Q: What is the starting design, and how does it sit on its target?

A: It is a nanobody against a DNA-binding protein, or possibly one domain of it, from an unclassified Candidatus Micrarchaeota organism. All structures and binding outcomes here come from computer modelling rather than measurement.

Target: MGDEEEAQAERQKKLHAYLARMNENAAEEEKKKQLLAKLVDEKAFDRLMNVRIGHDELYNGVISLLVRLANAGQIKGKLNEEQVVKLLSTLTEREVPKIQFKRK

Starting nanobody: QVKLEESGGGLVQAGGSLRLSCAASGSTSRFVLMGWFRQAPGKEREFVADILLAIGTTYYADSVKGRFTIYRDNYKNTVYLQMNSLKPEDTAVYYCNAWAVKGGEDYWGQGTQVTVSS

Here is the predicted structure of the unmutated complex.
């Protein structure tokens, strides 16, 4: 009896912690979306939502880059889709290939 | 460790030219942006120029557009700032900056003095 009640209480505590974590993650994602809405136009925003689905690290990387450019005052107005695609490409181009080291 | 080393500063007459260089060493493969900021006496540090190292896209402050050109070497660990048609208002300490996307970290050089005499 006591052991089963303790096990059930522990399962509920873990469920509550999980739900709280989910709510924190949702709030963080909403802040990211609000930030993006200020920095990019609607087509660029939609492109980034698609990137988010399959490439979470790239999504977060381009947000960091956008913030960096905005904080330095380098962004004037909202970026369009073409400009965001260029930023995405620079992040994918920086990977260091293991076997691409050439004699130069 | 990451080290940014500026060179090329000095005294030049108005209308003249200087080329600044910034060589990055250490764990530099993480850098996405490199560029220049400057700080004149009594003023806040301000953006001058940046370049996206992988693709070469450049950004300039309005005050230097058309006069300054930023470019990178083939290994993308050295950037240059060609400064033409220099004005006394360009007098400042110029700082090399590099930015890494992972961690969102800015790296700074020690600065190089540029003085433009009238």
């Amino acid at each position: 009896m006591g052991d089963e009640e303790e096990a059930q209480a522990e399962r509920q505590k873990k469920l509550h912690a999980y739900l709280a974590r989910m709510n924190e993650n949702a709030a963080e994602e909403e802040k990211k979306k609000q930030l993006l809405a200020k920095l990019v136009d609607e087509k660029a925003f939609d492109r980034l939502m698609n990137v988010r689905i399959g490439h979470d690290e790239l999504y977060n990387g381009v947000i960091s880059l956008l913030v960096r450019l905005a904080n330095a005052g380098q962004i004037k107005g909202k970026l369009n889709e073409e400009q965001v695609v260029k930023l995405l490409s620079t992040l994918t181009e920086r990977e260091v290939p293991k076997i691409q080291f050439k004699r130069k | 460790q990451v080290k940014l080393e500026e060179s090329g500063g000095g005294l030049v007459q108005a209308g003249g030219s200087l080329r600044l260089s910034c060589a990055a060493s250490g764990s530099t493969s993480r850098f996405v942006l490199m560029g220049w900021f400057r700080q004149a006496p009594g003023k806040e540090r301000e953006f001058v120029a940046d370049i996206l190292l992988a693709i070469g896209t450049t950004y300039y402050a309005d005050s230097v557009k058309g006069r300054f050109t930023i470019y990178r070497d083939n290994y993308k660990n050295t950037v240059y700032l060609q400064m033409n048609s220099l004005k006394p208002e360009d007098t400042a300490v110029y700082y090399c900056n590099a930015w890494a996307v992972k961690g969102g970290e800015d790296y700074w050089g020690q600065g190089t003095q540029v003085t433009v005499s009238s």

Residues are numbered sequentially along each chain, not by an antibody scheme. The binder lies across a mostly helical surface. Its Val32, Leu33, Leu52, Ile55, Tyr59, Trp99 and Val101 cover a patch that includes the target's Leu65, Leu69, Thr90 and Leu91. Its Asp50, Asn97 and Asp106 make polar contacts with target Arg68, while framework Phe37, Phe47 and Asp62 meet target Ala72, Gln74 and Lys76, respectively. This design is the first template, the best so far, against which a mutant is compared.

Q: What happens with Trp99 to Met and Gly104 to Ala, both in CDR3?

A: Trp99 rests on the target's Ser64, Leu65 and Arg68; Gly104 has no steady contact. The mutant is predicted to bind far worse and has no reliable pose. With no added bulk nearby to compensate, the slimmer Met may leave too much surface uncovered.

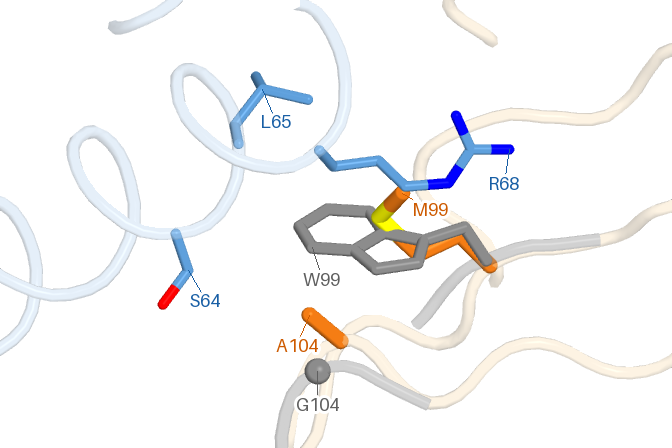
Trp99 to Met and Gly104 to Ala near Ser64, Leu65 and Arg68, with old side chains gray, new ones orange and target residues blue. In every panel, a dashed line is a polar contact in that particular model; the description keeps to bonds found in a majority of the models.

Q: And Leu33 to Phe with Ile55 to Ala?

A: Leu33, in CDR1, touches target Leu65 and Leu69, and Ile55, in CDR2, touches Lys86 and Thr90. Predicted affinity decreases sharply, and the binder's placement becomes uncertain. Phe may crowd the leucines, or Ala may give up useful packing.

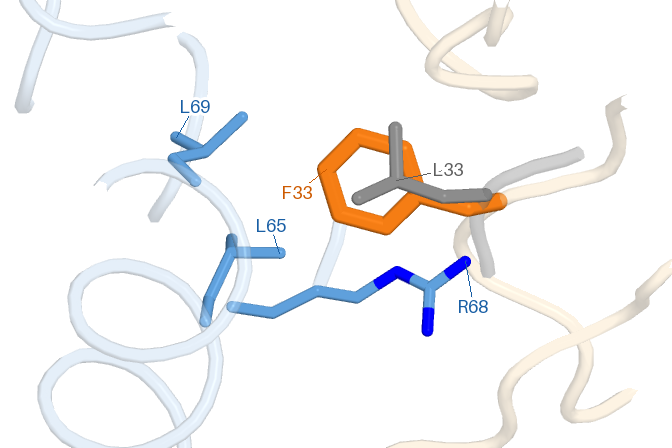
Leu33 to Phe beside target Leu65, Arg68 and Leu69.

Q: What about Arg30 to Tyr, Trp99 to Gly and Val101 to Trp?

A: Arg30, in CDR1, grazes target Arg94, Trp99 covers Leu65 and its neighbours, and Val101 meets Gly61 and Leu91. This mutant ranks far worse, without a dependable pose. Gly removes a central side chain, and a ring added elsewhere probably cannot replace it.

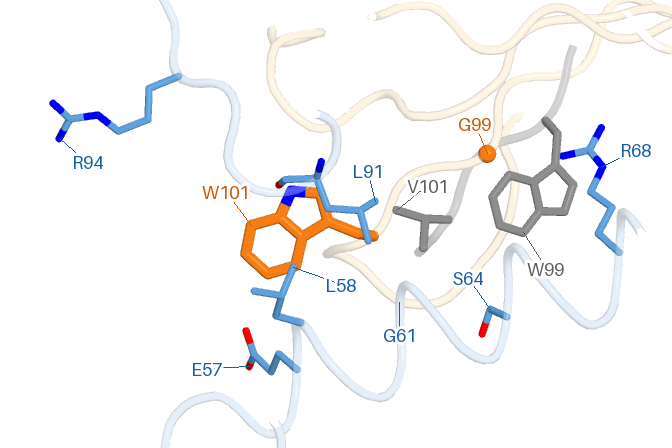
Val101 to Trp and Trp99 to Gly near target Gly61, Ser64, Arg68 and Leu91.

Q: How do Val101 to Phe and Asp106 to His fare?

A: Val101 sits against target Gly61 and Leu91, while Asp106, also in CDR3, forms a salt bridge with Arg68. The pair is predicted to impair binding greatly, and no clear complex emerges. His lacks the negative charge that complements arginine, and Phe may be too bulky.

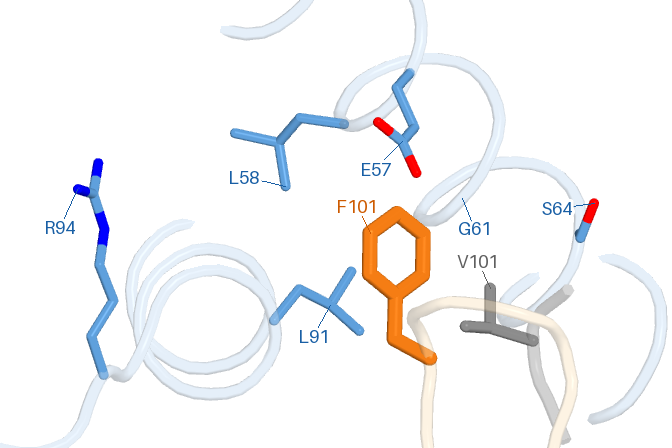
Val101 to Phe near target Gly61, Ser64 and Leu91.

Q: What about Leu52 to His and Ala54 to Asn in CDR2?

A: Leu52 lies on target Leu65 and Thr90; Ala54 only brushes Thr90 and Glu93. The mutant scores far below the template and cannot be placed reliably. Polar His is plausibly a poor partner for a leucine.

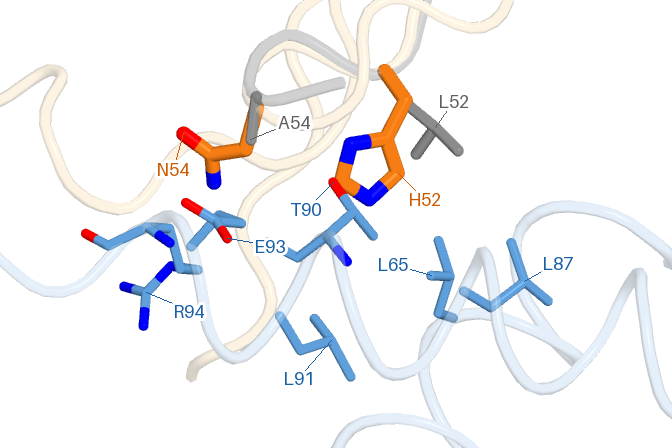
Ala54 to Asn and Leu52 to His near target Leu65, Thr90 and Glu93.

Q: And Leu33 to Ile, Tyr59 to Leu and Asn97 to Val?

A: Leu33 and CDR2's Tyr59 share target Leu69, and CDR3's Asn97 hydrogen-bonds to Arg68. Predicted affinity decreases steeply, leaving the pose unresolved. Val cannot make that side-chain bond and Leu lacks Tyr's flat ring; either could matter.

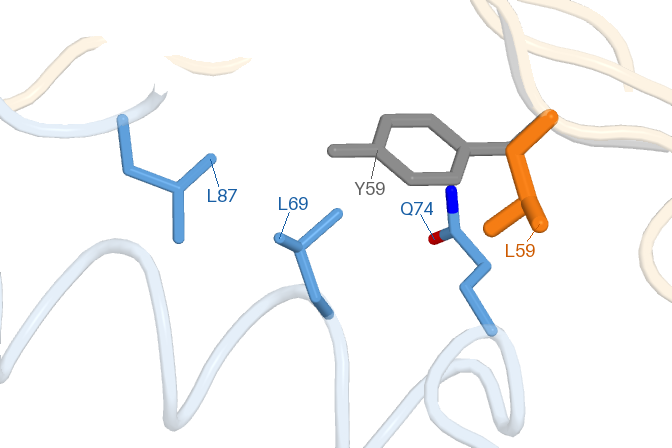
Tyr59 to Leu near target Leu69, Gln74 and Leu87.

Q: What follows from Ser29 to Phe, Val32 to Ile and Ala100 to Glu?

A: In CDR1, Ser29 skims target Arg94 and Val32 nestles against Leu65 and Leu91. Ala100 has no lasting contact. The mutant ranks much worse, with no trustworthy pose. All three side chains grow, so crowding is possible, but the contacts do not identify a cause.

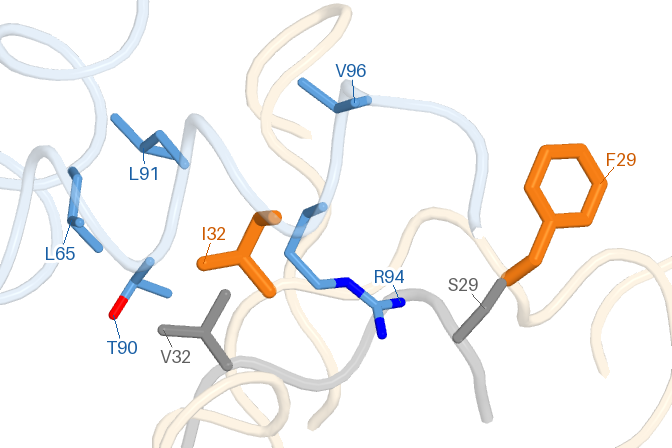
Val32 to Ile and Ser29 to Phe near target Leu65, Leu91 and Arg94.

Q: What about Val32 to Thr, Asp50 to Glu and Ile55 to His?

A: Val32 touches target Leu65 and Leu91, and Ile55 touches Lys86 and Thr90. Asp50, in CDR2, pairs with Arg68 and hydrogen-bonds to Gln74. The mutant is predicted to bind worse. Glu50 keeps the salt bridge but loses Gln74, Thr32 and His55 make only glancing contacts, and Leu33 leaves Leu69. The more polar side chains seem to loosen the packing.

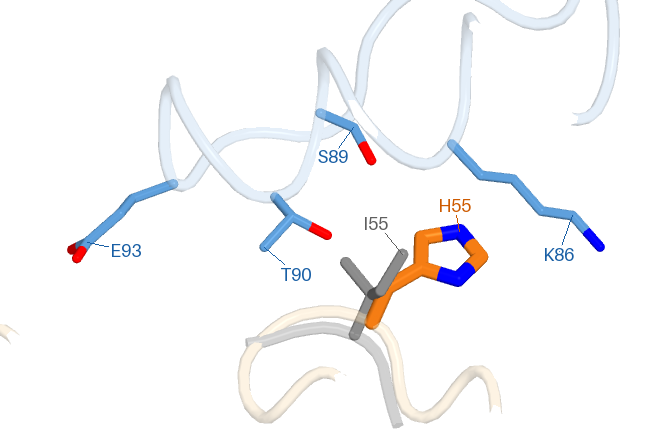
Ile55 to His near target Lys86, Ser89 and Thr90.

Q: And Asp50 to Trp with Trp99 to Met?

A: Asp50 holds target Arg68 and Gln74, and Trp99 spans Ser64, Leu65 and Arg68. Predicted affinity increases greatly, and this mutant becomes the template. The pose shifts: Trp50 lies against Arg68, Leu69 and Ala72, Met99 keeps the old ring's partners, and Arg30 gains hydrogen bonds to the backbone of Thr90, Leu91 and Glu93. Leu33 loses Leu69, Asn97 loses its bond to Arg68, and Val101 leaves Gly61.

Met99 also appeared in a mutant that ranked far worse, so it probably depends on Trp50. A broad ring against nonpolar side chains and the arginine may be worth more here than the salt bridge it replaces.

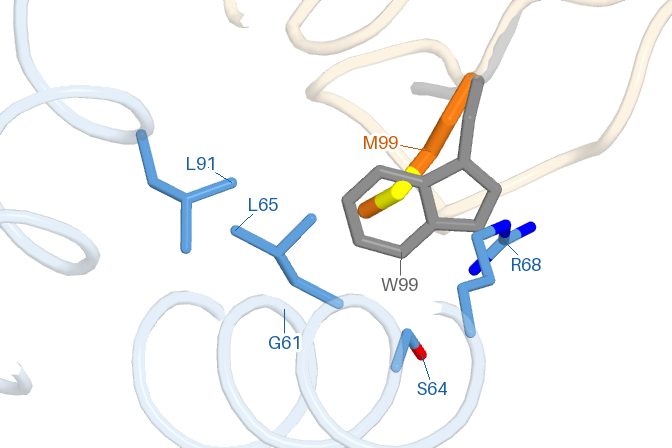
Trp99 to Met near target Ser64, Leu65 and Arg68.

Q: On this template, what do Val32 to Thr, Leu33 to Lys and Glu105 to Gln do?

A: Val32 now contacts target Leu91, Leu33 contacts Leu65, and CDR3's Glu105 just reaches Arg68. The mutations are predicted to impair binding severely, and no firm pose remains. Putting a hydroxyl and a charge against leucines is the likely cost.

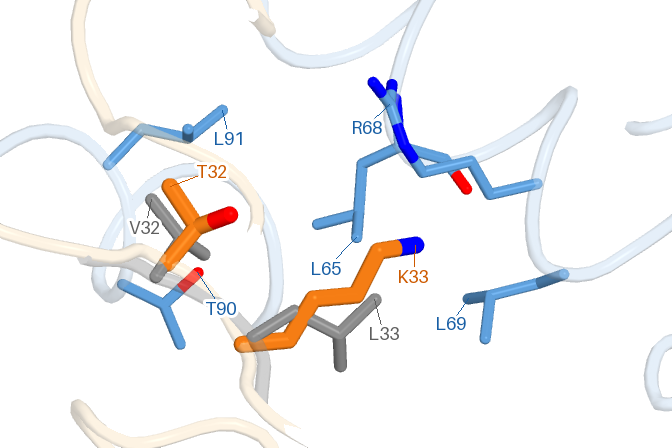
Leu33 to Lys and Val32 to Thr near target Leu65, Leu69 and Leu91.

Q: How about Tyr59 to Gln with Asp106 to Arg?

A: Tyr59 leans on target Leu69 and Gln74, and Asp106 pairs with Arg68. The mutant scores far below the template, its placement uncertain. Arg106 would face a like charge, and Gln offers Leu69 less nonpolar surface.

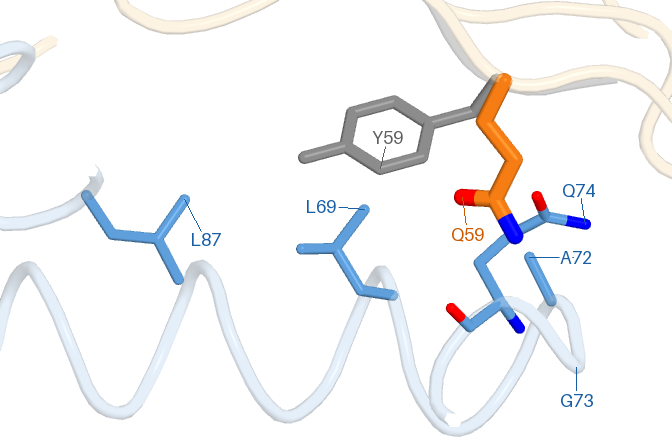
Tyr59 to Gln near target Leu69, Ala72 and Gln74.

Q: And Arg30 to Glu, Leu53 to Thr and Met99 to Leu?

A: Arg30 bonds to the target backbone and lies along Glu93, Arg94 and Glu95. Leu53, in CDR2, grazes Val96, and Met99 covers Ser64, Leu65 and Arg68. Predicted affinity decreases greatly, with no clear pose. Glu cannot donate Arg's hydrogen bonds and may be repelled by the target's glutamates.

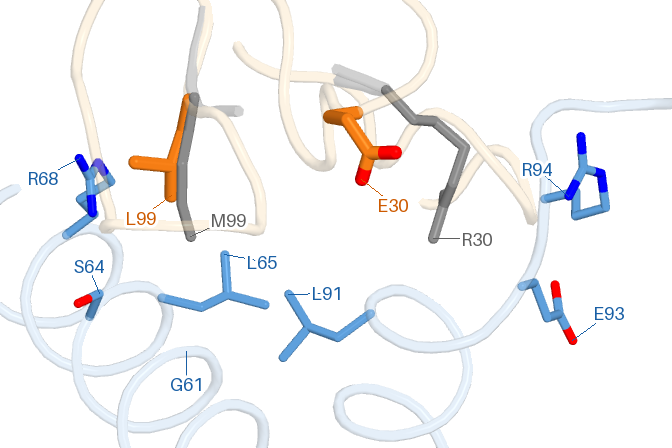
Arg30 to Glu and Met99 to Leu near target Leu65, Arg68, Leu91 and Glu93.

Q: What about Leu52 to Thr, Leu53 to Val and Tyr59 to Phe?

A: Leu52 touches target Leu65, Leu53 brushes Val96, and Tyr59 meets Leu69 and Gln74. This mutant ranks worse. Phe59 keeps both partners, but Thr52 and Val53 only skim Thr90. Val32 gains Leu65 and Ile55 gains Ser89, while Arg30 loses Arg94. The likeliest cost is Thr52 falling short of Leu65.

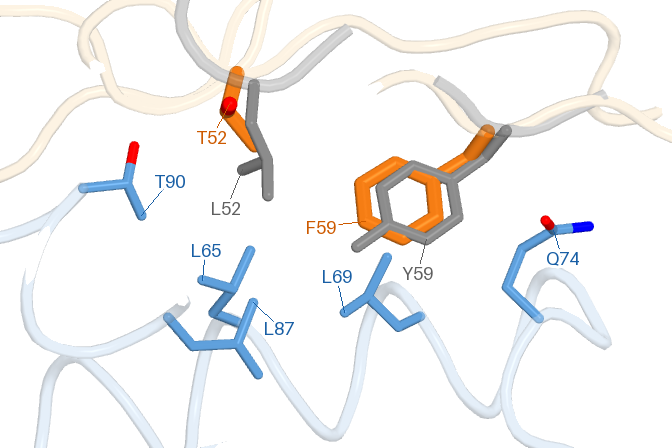
Tyr59 to Phe and Leu52 to Thr near target Leu65, Leu69, Gln74 and Thr90.

Q: What happens with Trp50 to Asp, Ile55 to Val and Thr57 to Ile?

A: Trp50 covers target Arg68, Leu69 and Ala72, Ile55 touches Thr90, and Thr57 has no regular partner. The mutant is predicted to bind much worse and lacks a reliable pose. As in the first mutant, Asp50 accompanies Met99, which suggests the interface needs a large ring at one of these sites.

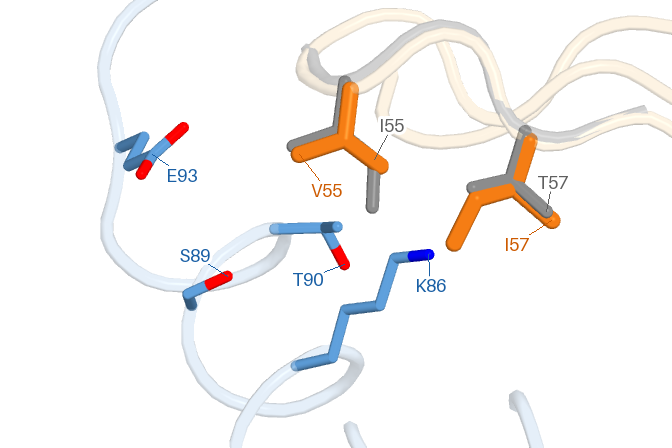
Ile55 to Val and Thr57 to Ile near target Lys86, Ser89 and Thr90.

Q: And Arg30 to Lys, Leu52 to Ile and Tyr59 to Lys?

A: Arg30 bonds to the backbone of target Thr90, Leu91 and Glu93, Leu52 meets Leu65, and Tyr59 meets Leu69 and Gln74. The mutant ranks far worse, and its pose is undetermined. Lys30 keeps the charge but lacks Arg's forked hydrogen-bonding tip, while Lys59 may sit poorly against a leucine.

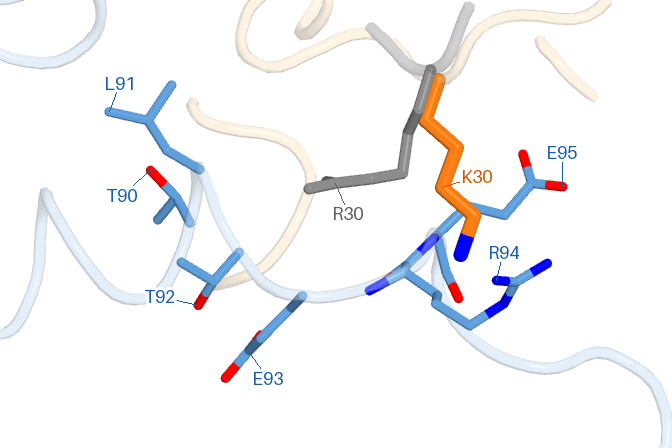
Arg30 to Lys near target Thr90, Leu91 and Glu93.

Q: What about Arg30 to His, Leu33 to Val and Tyr59 to Lys?

A: Arg30 and Tyr59 have those same partners, and Leu33 rests on target Leu65. Predicted affinity decreases markedly, with no dependable placement. His and Val may be too short for their contacts, though Lys59 could account for both this result and the previous one.

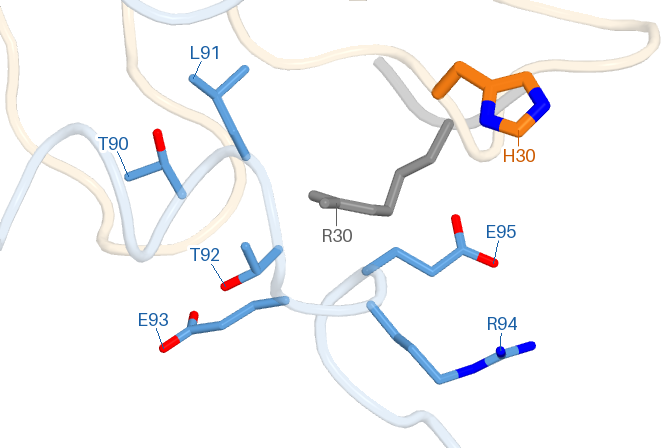
Arg30 to His near target Thr90, Leu91 and Glu93.

Q: How do Ala54 to Lys, Tyr59 to Phe and Gly104 to Ala fare?

A: Ala54 touches target Thr90, Tyr59 touches Leu69 and Gln74, and the backbone of Gly104 now hydrogen-bonds to Arg68. The combination is predicted to improve binding and becomes the template. Lys54 stays on Thr90 and adds hydrogen bonds to Thr92 and the Ser89 backbone. Phe59 and Ala104 preserve the earlier contacts, while Arg30 loses Arg94 and its bonds to Leu91 and Glu93. Lysine's reach at the helix end probably supplies the gain, though no mutant isolates it.

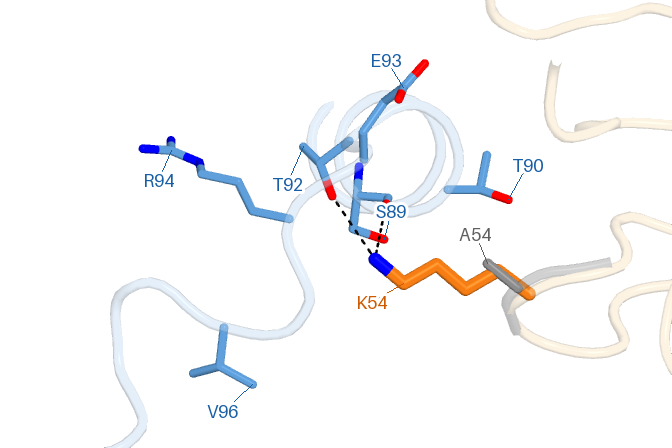
Ala54 to Lys near target Ser89, Thr90 and Thr92.

Q: And Phe59 to Asn with Asp106 to Glu?

A: Phe59 lies on target Leu69 and Gln74, and Asp106 sits against Arg68 in a salt bridge. The mutant scores well below the template, a large drop with no settled pose. Losing the ring is a plausible cause, and the longer Glu may also misplace its charge.

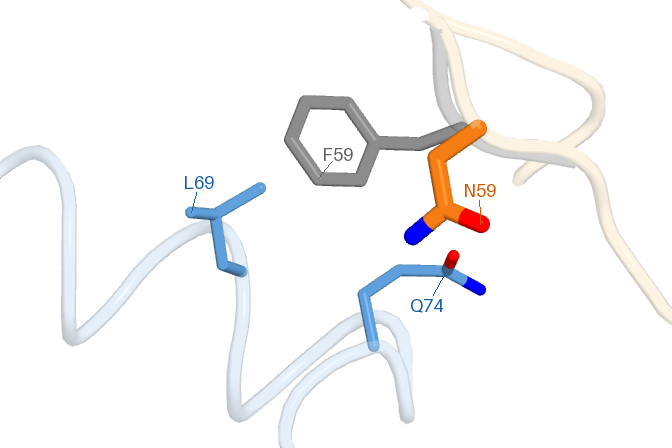
Phe59 to Asn beside target Leu69 and Gln74.

Q: What about Trp50 to Leu and Lys54 to Asp?

A: Trp50 spans target Arg68, Leu69 and Ala72, and Lys54 bonds to Ser89 and Thr92. These mutations are predicted to impair binding heavily, and the binder cannot be placed with confidence. Leu probably covers too little, and Asp cannot donate a bond to a backbone carbonyl.

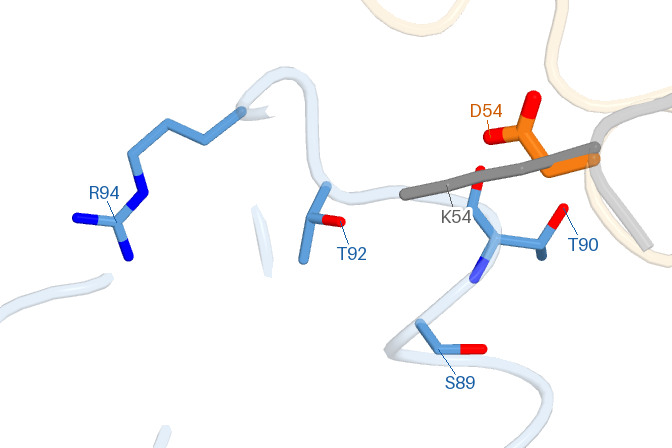
Lys54 to Asp near target Ser89, Thr90 and Thr92.

Q: Which design ranks best overall?

A: The one carrying Asp50 to Trp, Ala54 to Lys, Tyr59 to Phe, Trp99 to Met and Gly104 to Ala. It is predicted to bind far better than the start, with a confidently modelled interface.

Final nanobody: QVKLEESGGGLVQAGGSLRLSCAASGSTSRFVLMGWFRQAPGKEREFVAWILLKIGTTFYADSVKGRFTIYRDNYKNTVYLQMNSLKPEDTAVYYCNAMAVKGAEDYWGQGTQVTVSS

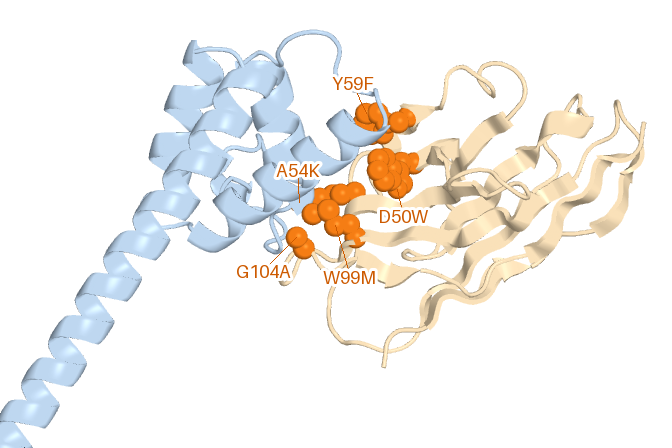
The whole final complex, with the target pale blue, the binder pale orange and side chains that differ from the start as orange spheres.

Q: What does this target want from a binder?

A: Every mutant combines mutations, so preferences at single positions are inferences. The predictions favor nonpolar cover for the target's helical face: binder Trp50 over Arg68, Leu69 and Ala72, together with Met99 over Leu65 and Arg68. Leu33 and Leu52 meet target Leu65, and Val32 meets Leu91. An aromatic ring at binder position 59 suits Leu69 and Gln74, with framework Phe47 alongside on Ala72 and Gln74.

Around that core, they favor binder Asp106 and the backbone of residue 104 engaging target Arg68, and the long, positive hydrogen-bond donors Arg30 and Lys54 reaching the stretch from Ser89 to Thr92. They disfavor polar side chains against the target's leucines, acids at binder positions 30 and 54, replacing Asp106, giving up the ring at 59, and leaving both 50 and 99 without a tryptophan.